Computational notebook: a nanobody against a DUF2922 domain-containing protein

The residue that stands out at this site is a lysine on the target, at the end of a helix. A glutamate sits just before it, and an isoleucine and a phenylalanine follow in the next loop, so charged and greasy surfaces lie side by side. The target is a DUF2922 domain-containing protein from Clostridium; the chain used may be one domain of it.

Target sequence: MDTTQTIKLIFKSSEGEKVSMSINNAKENLKKDEISAAMDTVIEKNIFDTKYGNLVEKAGAQVIERNVTKYEMS

The binder is a nanobody, numbered here sequentially along the chain rather than by an antibody scheme.

Starting binder sequence: EVQLVESGGGLVQPGGSLRLSCTTSTSLYNFIAMGWYRQAPGKQRELVASIILGVLPHYADSMKGRFTISRDNARNTVFLEMNNLTTEDTAVYYCNAVLLEPDGRRADYWGQGTQVTVSS

Every structure and every outcome below is a model's computed opinion of the interface; nothing was measured at the bench.

In the starting model, the binder's Asp108 formed a salt bridge with that lysine, the target's Lys45, and the binder's Arg106 formed one with the target's Glu44. Both binder residues belong to CDR3, as does Leu100, which lay against the target's Asp33, Glu34 and Ala37. From CDR1, Ile32 rested on the target's Ala37 and Ala38. From CDR2, Ile52 met Val42, Leu53 reached Ile23, Leu30 and Ala38, and His58 hydrogen-bonded to the backbone of Ile47. Each step below was compared with the best design so far, called the baseline.

1. The substitution was A33F, in CDR1. Versus the baseline, the variant was predicted to be probably the stronger binder, and it became the new baseline. Ala33 had only grazed the target's Thr41. Phe33 lay against Thr41 and Lys45, and the binder's framework Tyr37 gained a hydrogen bond to Lys45. The larger aromatic side chain probably helped by covering surface that alanine was too small to reach.

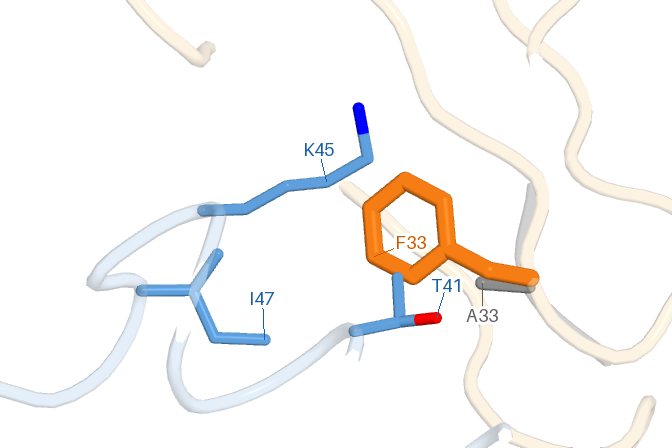
A33F in close-up, with the old side chain gray, the new one orange and the target's Thr41, Lys45 and Ile47 blue. The close-ups each come from a single predicted structure, whose polar contacts are dashed; only those that persist from model to model count as bonds in the text.

2. The substitution was N96S, in CDR3. With it installed, the binder was predicted to end up binding about as well as the baseline, which stayed in place. Asn96 had hydrogen-bonded to the target's Lys45, whereas Ser96 held no steady contact with the target. The model seemed to place little weight on that one hydrogen bond.

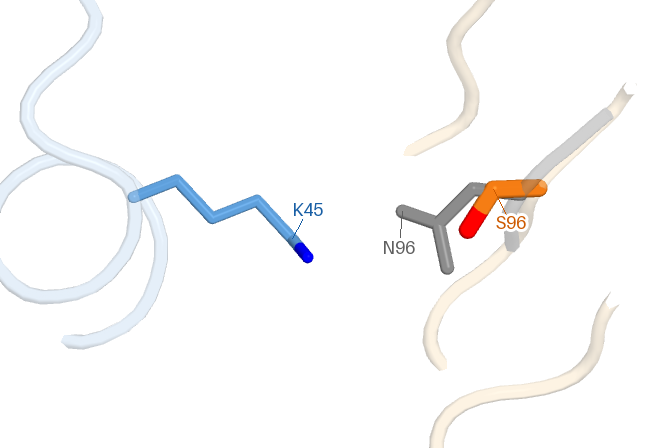
N96S in close-up, with the target's Lys45.

3. The substitution was S50D, at the start of CDR2. Its predicted effect on binding was unfavorable, and the baseline was kept. Both the old serine and the new aspartate touched the target's Ile47 only lightly, so the contacts themselves hardly changed. A negative charge beside a greasy isoleucine may be the reason.

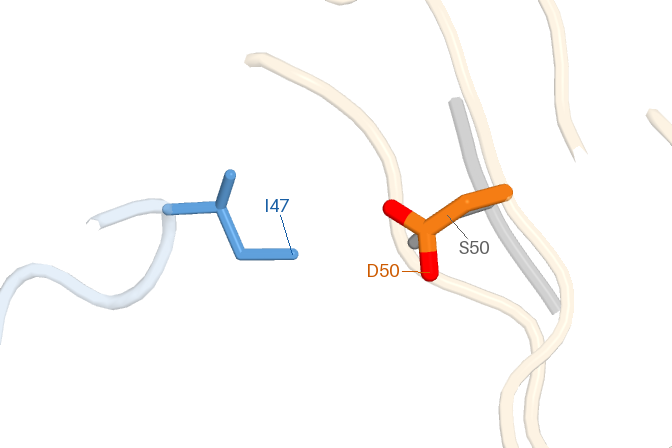
S50D in close-up, with the target's Ile47.

4. The substitutions were Y29R/I52E, one in CDR1 and one in CDR2. Together they were predicted to render the binder far less potent than the baseline, which was retained. Tyr29 had made slight contact with the target's Lys27, while Ile52 had nestled against Val42, Ile47 and Phe48. With both changes in place, the model found no docked arrangement it trusted. Glu52 would have put a charge among hydrophobic residues, a likely problem, but the pair was not tested apart.

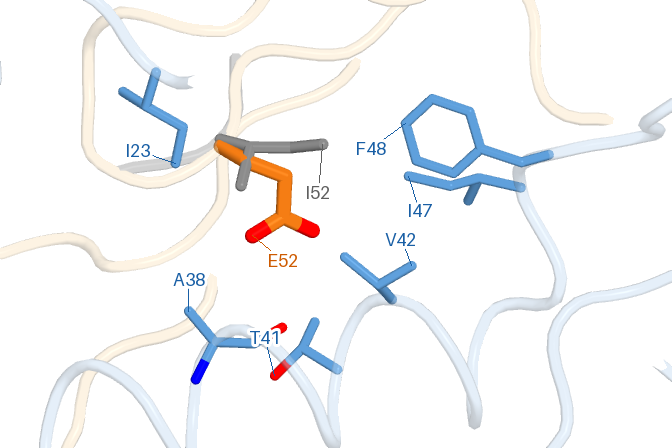
I52E in close-up, with the target's Ile23, Ala38, Thr41, Val42, Ile47 and Phe48.

5. The substitutions were Y29S/I32V, both in CDR1. With them installed, the binder was predicted to prove superior, and the pair was carried into the baseline. Ser29 made a hydrogen bond from its backbone to the target's Lys27, where Tyr29 had made only slight contact. Val32 kept the contacts with Ala37 and Ala38 and added Glu34. The binder's Val98, in CDR3, also came to rest on Thr41. These gains fit the result, but neither substitution can be credited alone.

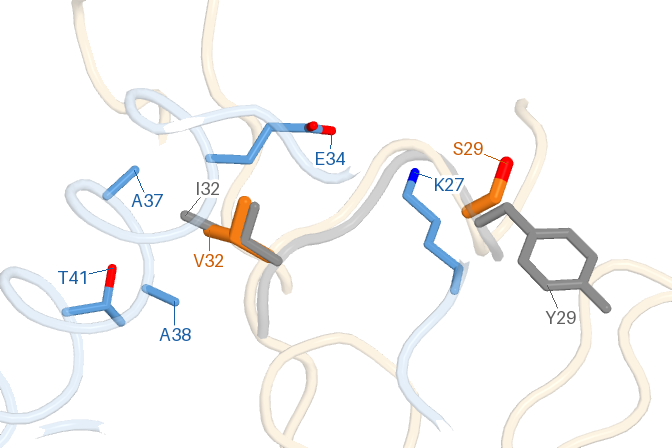
Y29S/I32V in close-up, with the target's Lys27, Glu34, Ala37, Ala38 and Thr41.

6. The substitutions were S29D/P57L, in CDR1 and CDR2. Against the target, this form was predicted to perform better than the baseline, and it took over that role. Asp29 kept the backbone hydrogen bond to the target's Lys27 that Ser29 had made. Neither Pro57 nor Leu57 held a steady contact with the target. The listed contacts therefore do not explain the gain, nor show which change brought it.

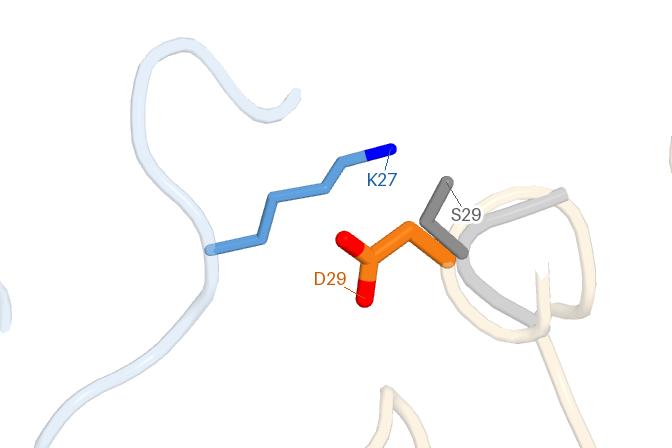
S29D in close-up, with the target's Lys27.

7. The substitution was F33G, in CDR1. Versus the baseline, the variant was predicted to be probably the weaker binder, and the baseline stood. Phe33 had covered the target's Thr41, Lys45 and Ile47; Gly33 kept no steady contact. Neighboring CDR2 residues shifted, with Ile52 trading Phe48 for Ile47, Val55 reaching Ala26 and Leu56 reaching Phe48. Glycine has no side chain to fill the space, and these shifts apparently did not make up for it.

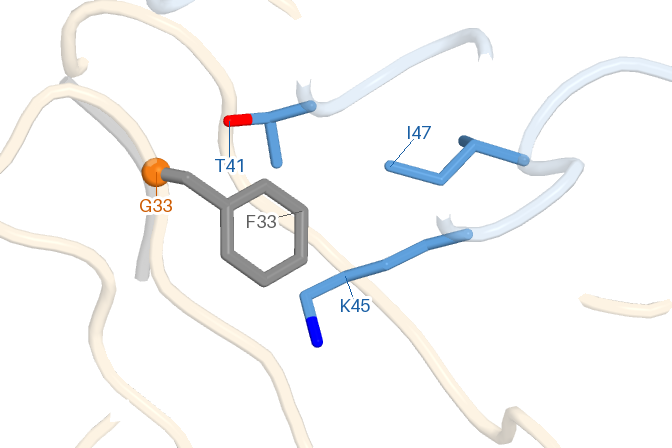
F33G in close-up, with the target's Thr41, Lys45 and Ile47.

8. The substitutions were V98L/R106F, both in CDR3. With the two swapped in, the binder was predicted to end up far weaker than the baseline, which was kept. Val98 had rested on the target's Thr41. Arg106 had lain along Ala37 and Asp40 and formed a salt bridge with Glu44. The changed binder had no docked position the model could commit to. Phenylalanine cannot replace arginine's charge opposite Glu44, which may matter most, though Leu98 could have contributed.

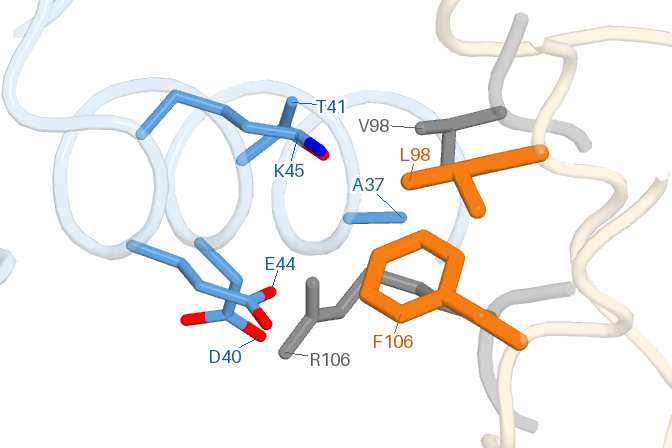
V98L/R106F in close-up, with the target's Ala37, Asp40, Thr41, Glu44 and Lys45.

9. The substitution was N96D, in CDR3. Its predicted effect on binding was close to null, so the baseline did not move. The hydrogen bond from Asn96 to the target's Lys45 became a salt bridge from Asp96 to the same lysine. Lys45 already had an acidic partner in the binder's Asp108, so a second one may have added little.

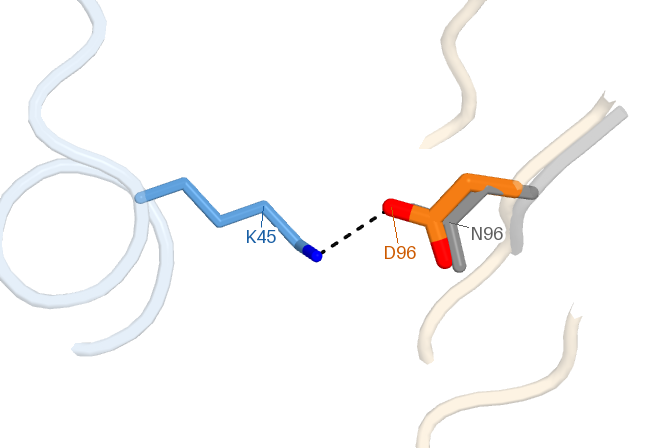
N96D in close-up, with the target's Lys45.

10. The substitution was D108W, in CDR3. It was predicted to render the binder far less potent than the baseline, which was retained. Asp108 had formed a salt bridge with the target's Lys45. Trp108 instead lay over Thr41, Glu44 and Lys45, while Tyr37 moved against Lys45 and Arg106 gained a hydrogen bond to Thr41. The model showed more touching and still expected much weaker binding; loss of the negative charge facing Lys45 is the likeliest reason.

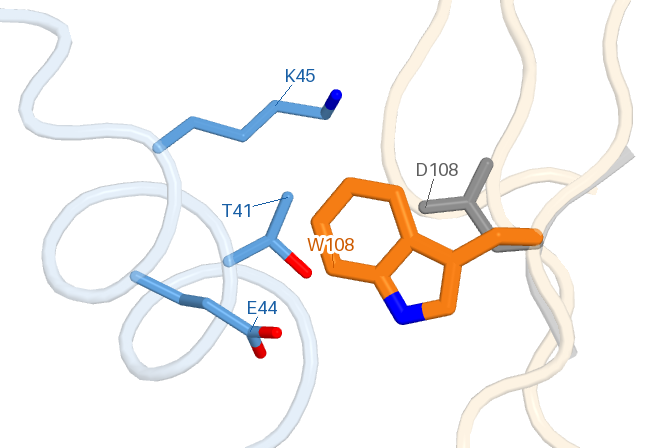
D108W in close-up, with the target's Thr41, Glu44 and Lys45.

11. The substitutions were F33L/I52P, in CDR1 and CDR2. With both installed, the binder was predicted to prove far inferior, and the baseline stayed. Leu33 still met the target's Thr41 and Ile47 but lost Lys45. Pro52 kept Val42 but lost Phe48. Arg106 gained a hydrogen bond to Thr41. Both new side chains covered less of the target than the old ones, which fits the direction of the result, but the two effects cannot be separated.

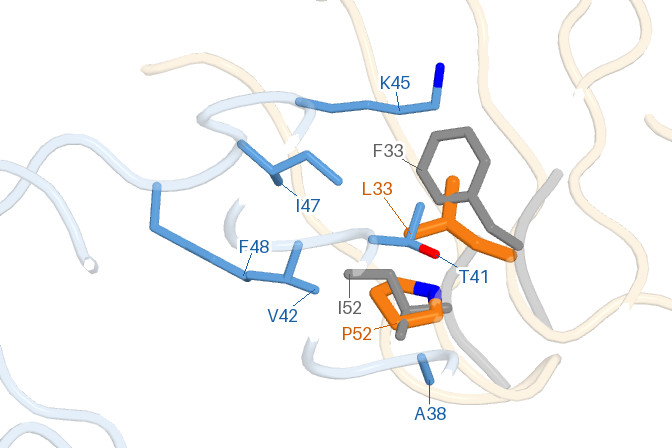
F33L/I52P in close-up, with the target's Ala38, Thr41, Val42, Lys45, Ile47 and Phe48.

12. The substitution was V32K, in CDR1. Against the target, the Lys32 form was predicted to perform worse than the baseline, which was kept. Lys32 gained a salt bridge with the target's Glu34 and stayed against Ala38, but lost Ala37. Elsewhere, Asp29 lost its backbone hydrogen bond to Lys27 and Leu53 lost Leu30. A long charged chain probably suits this alanine-lined spot less well than a compact hydrophobic one.

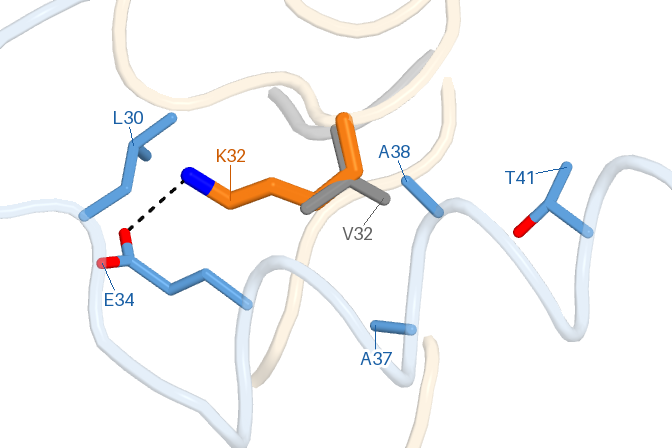
V32K in close-up, with the target's Leu30, Glu34, Ala37, Ala38 and Thr41.

13. The substitution was D29N, in CDR1. Versus the baseline, the variant was predicted to be probably about as good a binder, and the baseline was unchanged. The backbone hydrogen bond to the target's Lys27 was present with either residue. Because that bond comes from the backbone, it probably depends little on the side chain's charge.

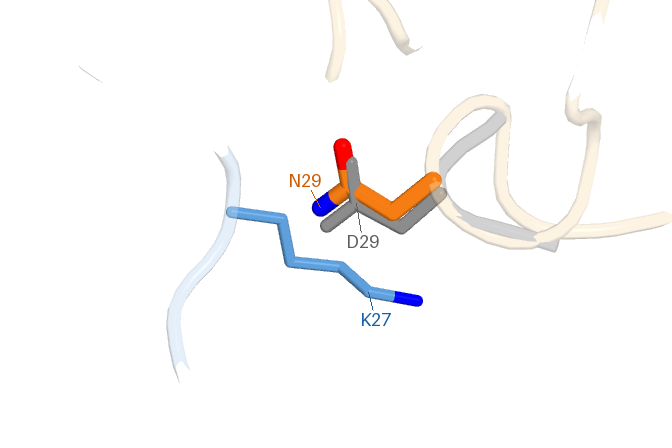
D29N in close-up, with the target's Lys27.

14. The substitution was R106K, in CDR3. With lysine swapped in, the binder was predicted to end up binding much like the baseline, which stayed as it was. Lys106 reproduced arginine's contacts with the target's Ala37 and Asp40 and its salt bridge with Glu44. Both side chains are long and positively charged, which probably explains the match.

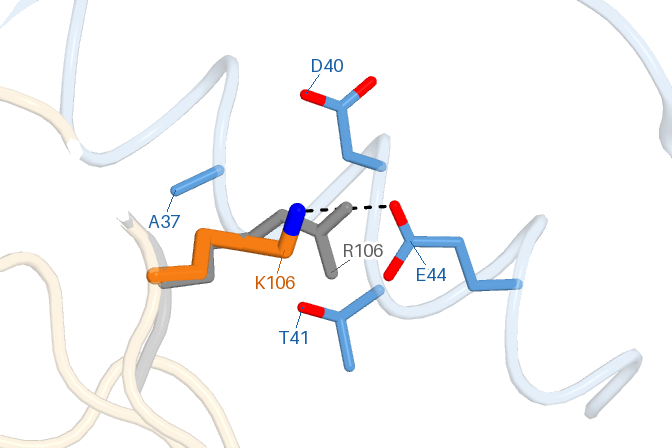
R106K in close-up, with the target's Ala37, Asp40, Thr41 and Glu44.

15. The substitution was N96Y, in CDR3. Its predicted effect on binding was unfavorable, and the baseline remained. Tyr96 kept the hydrogen bond to the target's Lys45 and also lay against it. Meanwhile Phe33 lost its contact with Lys45, Asp108 lost its salt bridge there and Leu53 lost Leu30, although Arg106 gained a hydrogen bond to Thr41. The bulky tyrosine probably crowded the binder's other partners away from Lys45.

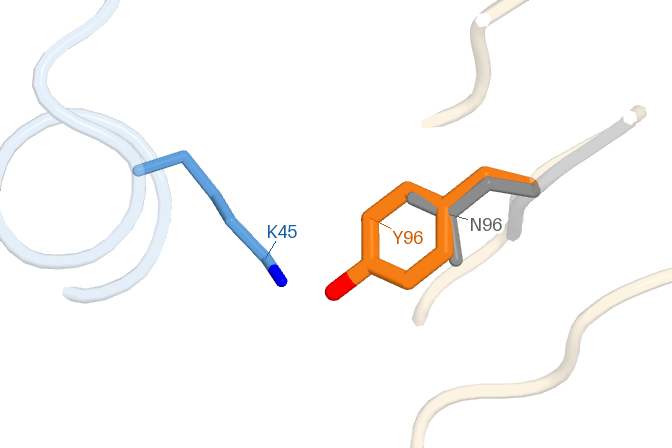
N96Y in close-up, with the target's Lys45.

16. The substitutions were L53F/V55M, both in CDR2. Together they were predicted to render the binder less potent than the baseline, which was kept. Phe53 held the target's Ile23, Leu30 and Ala38 and added Glu34 and Ile35. Met55 held Ile23 and added Asn25. On contacts alone this looks like an improvement, so they do not explain the loss, and the two changes were not tested apart.

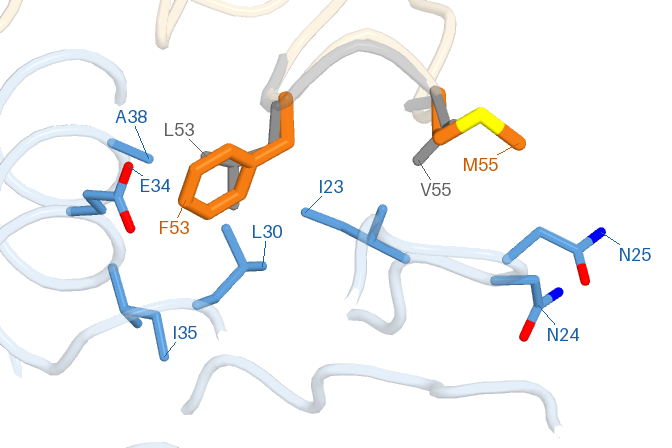
L53F/V55M in close-up, with the target's Ile23, Asn24, Asn25, Leu30, Glu34, Ile35 and Ala38.

17. The substitution was F33R, in CDR1. With it installed, the binder was predicted to prove far inferior, and the baseline held. The whole pose changed. Phe33 had covered the target's Thr41, Lys45 and Ile47, whereas the side chain of Arg33 hydrogen-bonded to the backbone of Ile47. A positive charge is probably unwelcome where the old pose brought this position up against Lys45.

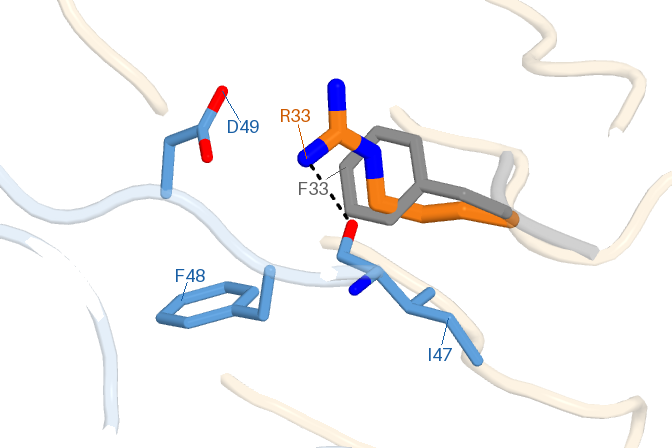
F33R in close-up, with the old binder laid onto the new pose and the target's Ile47, Phe48 and Asp49 drawn.

18. The substitution was V55E, in CDR2. Against the target, the Glu55 form was predicted to perform better than the baseline, and it became the new one. Val55 had rested on the target's Ile23. Glu55 kept that contact and added Asn25. A longer, polar side chain may suit the polar asparagine better than valine did, though the change in contacts was small.

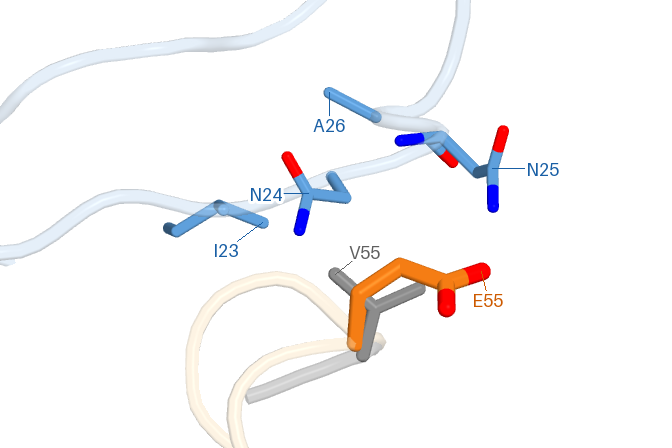
V55E in close-up, with the target's Ile23, Asn24, Asn25 and Ala26.

19. The substitution was L53A, in CDR2. Versus the baseline, the variant was predicted to be probably the weaker binder, and the baseline was kept. Leu53 had filled the space among the target's Ile23, Leu30 and Ala38. Ala53 only brushed Ile23 and Ala38 and lost Leu30. Asp29 also lost its contact with Lys27, while Ile52 gained Ile47. Alanine is probably too small to cover this greasy patch.

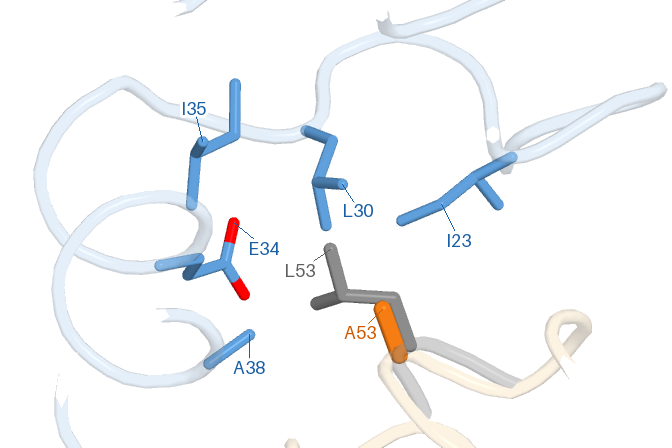
L53A in close-up, with the target's Ile23, Leu30, Glu34, Ile35 and Ala38.

The best design was therefore the one from step 18, which differs from the start by Y29D/I32V/A33F/V55E/P57L. It was predicted to bind far better than the starting design, and the model was moderately confident in its interface.

Final binder sequence: EVQLVESGGGLVQPGGSLRLSCTTSTSLDNFVFMGWYRQAPGKQRELVASIILGELLHYADSMKGRFTISRDNARNTVFLEMNNLTTEDTAVYYCNAVLLEPDGRRADYWGQGTQVTVSS

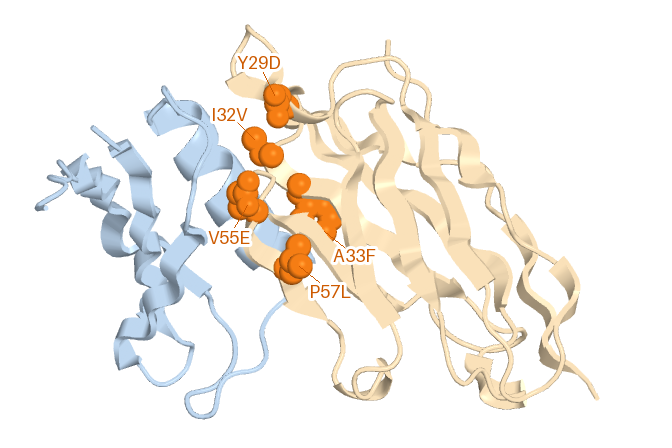
The whole final complex, with the target pale blue, the binder pale orange and the side chains that differ from the start shown as orange spheres.

What this target wants, as far as the predictions go, is a binder that matches its charges and covers its greasy patches. Around the target's Lys45, they favor an acid at binder position 108 and a large aromatic at 33. Phe33 outdid both alanine and glycine, and arginine there upset the pose. Leucine at 33 failed only alongside I52P, so its own effect is unknown. Position 96 tolerated asparagine, serine or aspartate, but tyrosine was predicted to hurt.

Opposite the target's Glu44, position 106 favors a long positive side chain, with arginine and lysine about equal. Phenylalanine there was tried only together with V98L, in a variant that fared far worse.

Against the target's Ala37 and Ala38, position 32 favors a compact hydrophobic residue over lysine; valine arrived with Y29S, so its edge over isoleucine is unproven. Position 53 favors leucine over alanine, and phenylalanine gave no benefit when paired with V55M. Ile52 is best kept, since its two replacements, glutamate and proline, each belonged to a pair that fared far worse. At 55, near the target's Asn25, glutamate was favored over valine.

Position 29 appears to contribute mainly through its backbone, with aspartate and asparagine equivalent. Leu57 came in with S29D and touched nothing steadily, so its value remains open. The predictions advise against an acid at position 50, beside the target's Ile47. They also caution against judging a substitution by added contact alone: Trp108, Tyr96 and the Phe53/Met55 pair all gained contacts with the target and were still expected to bind less well.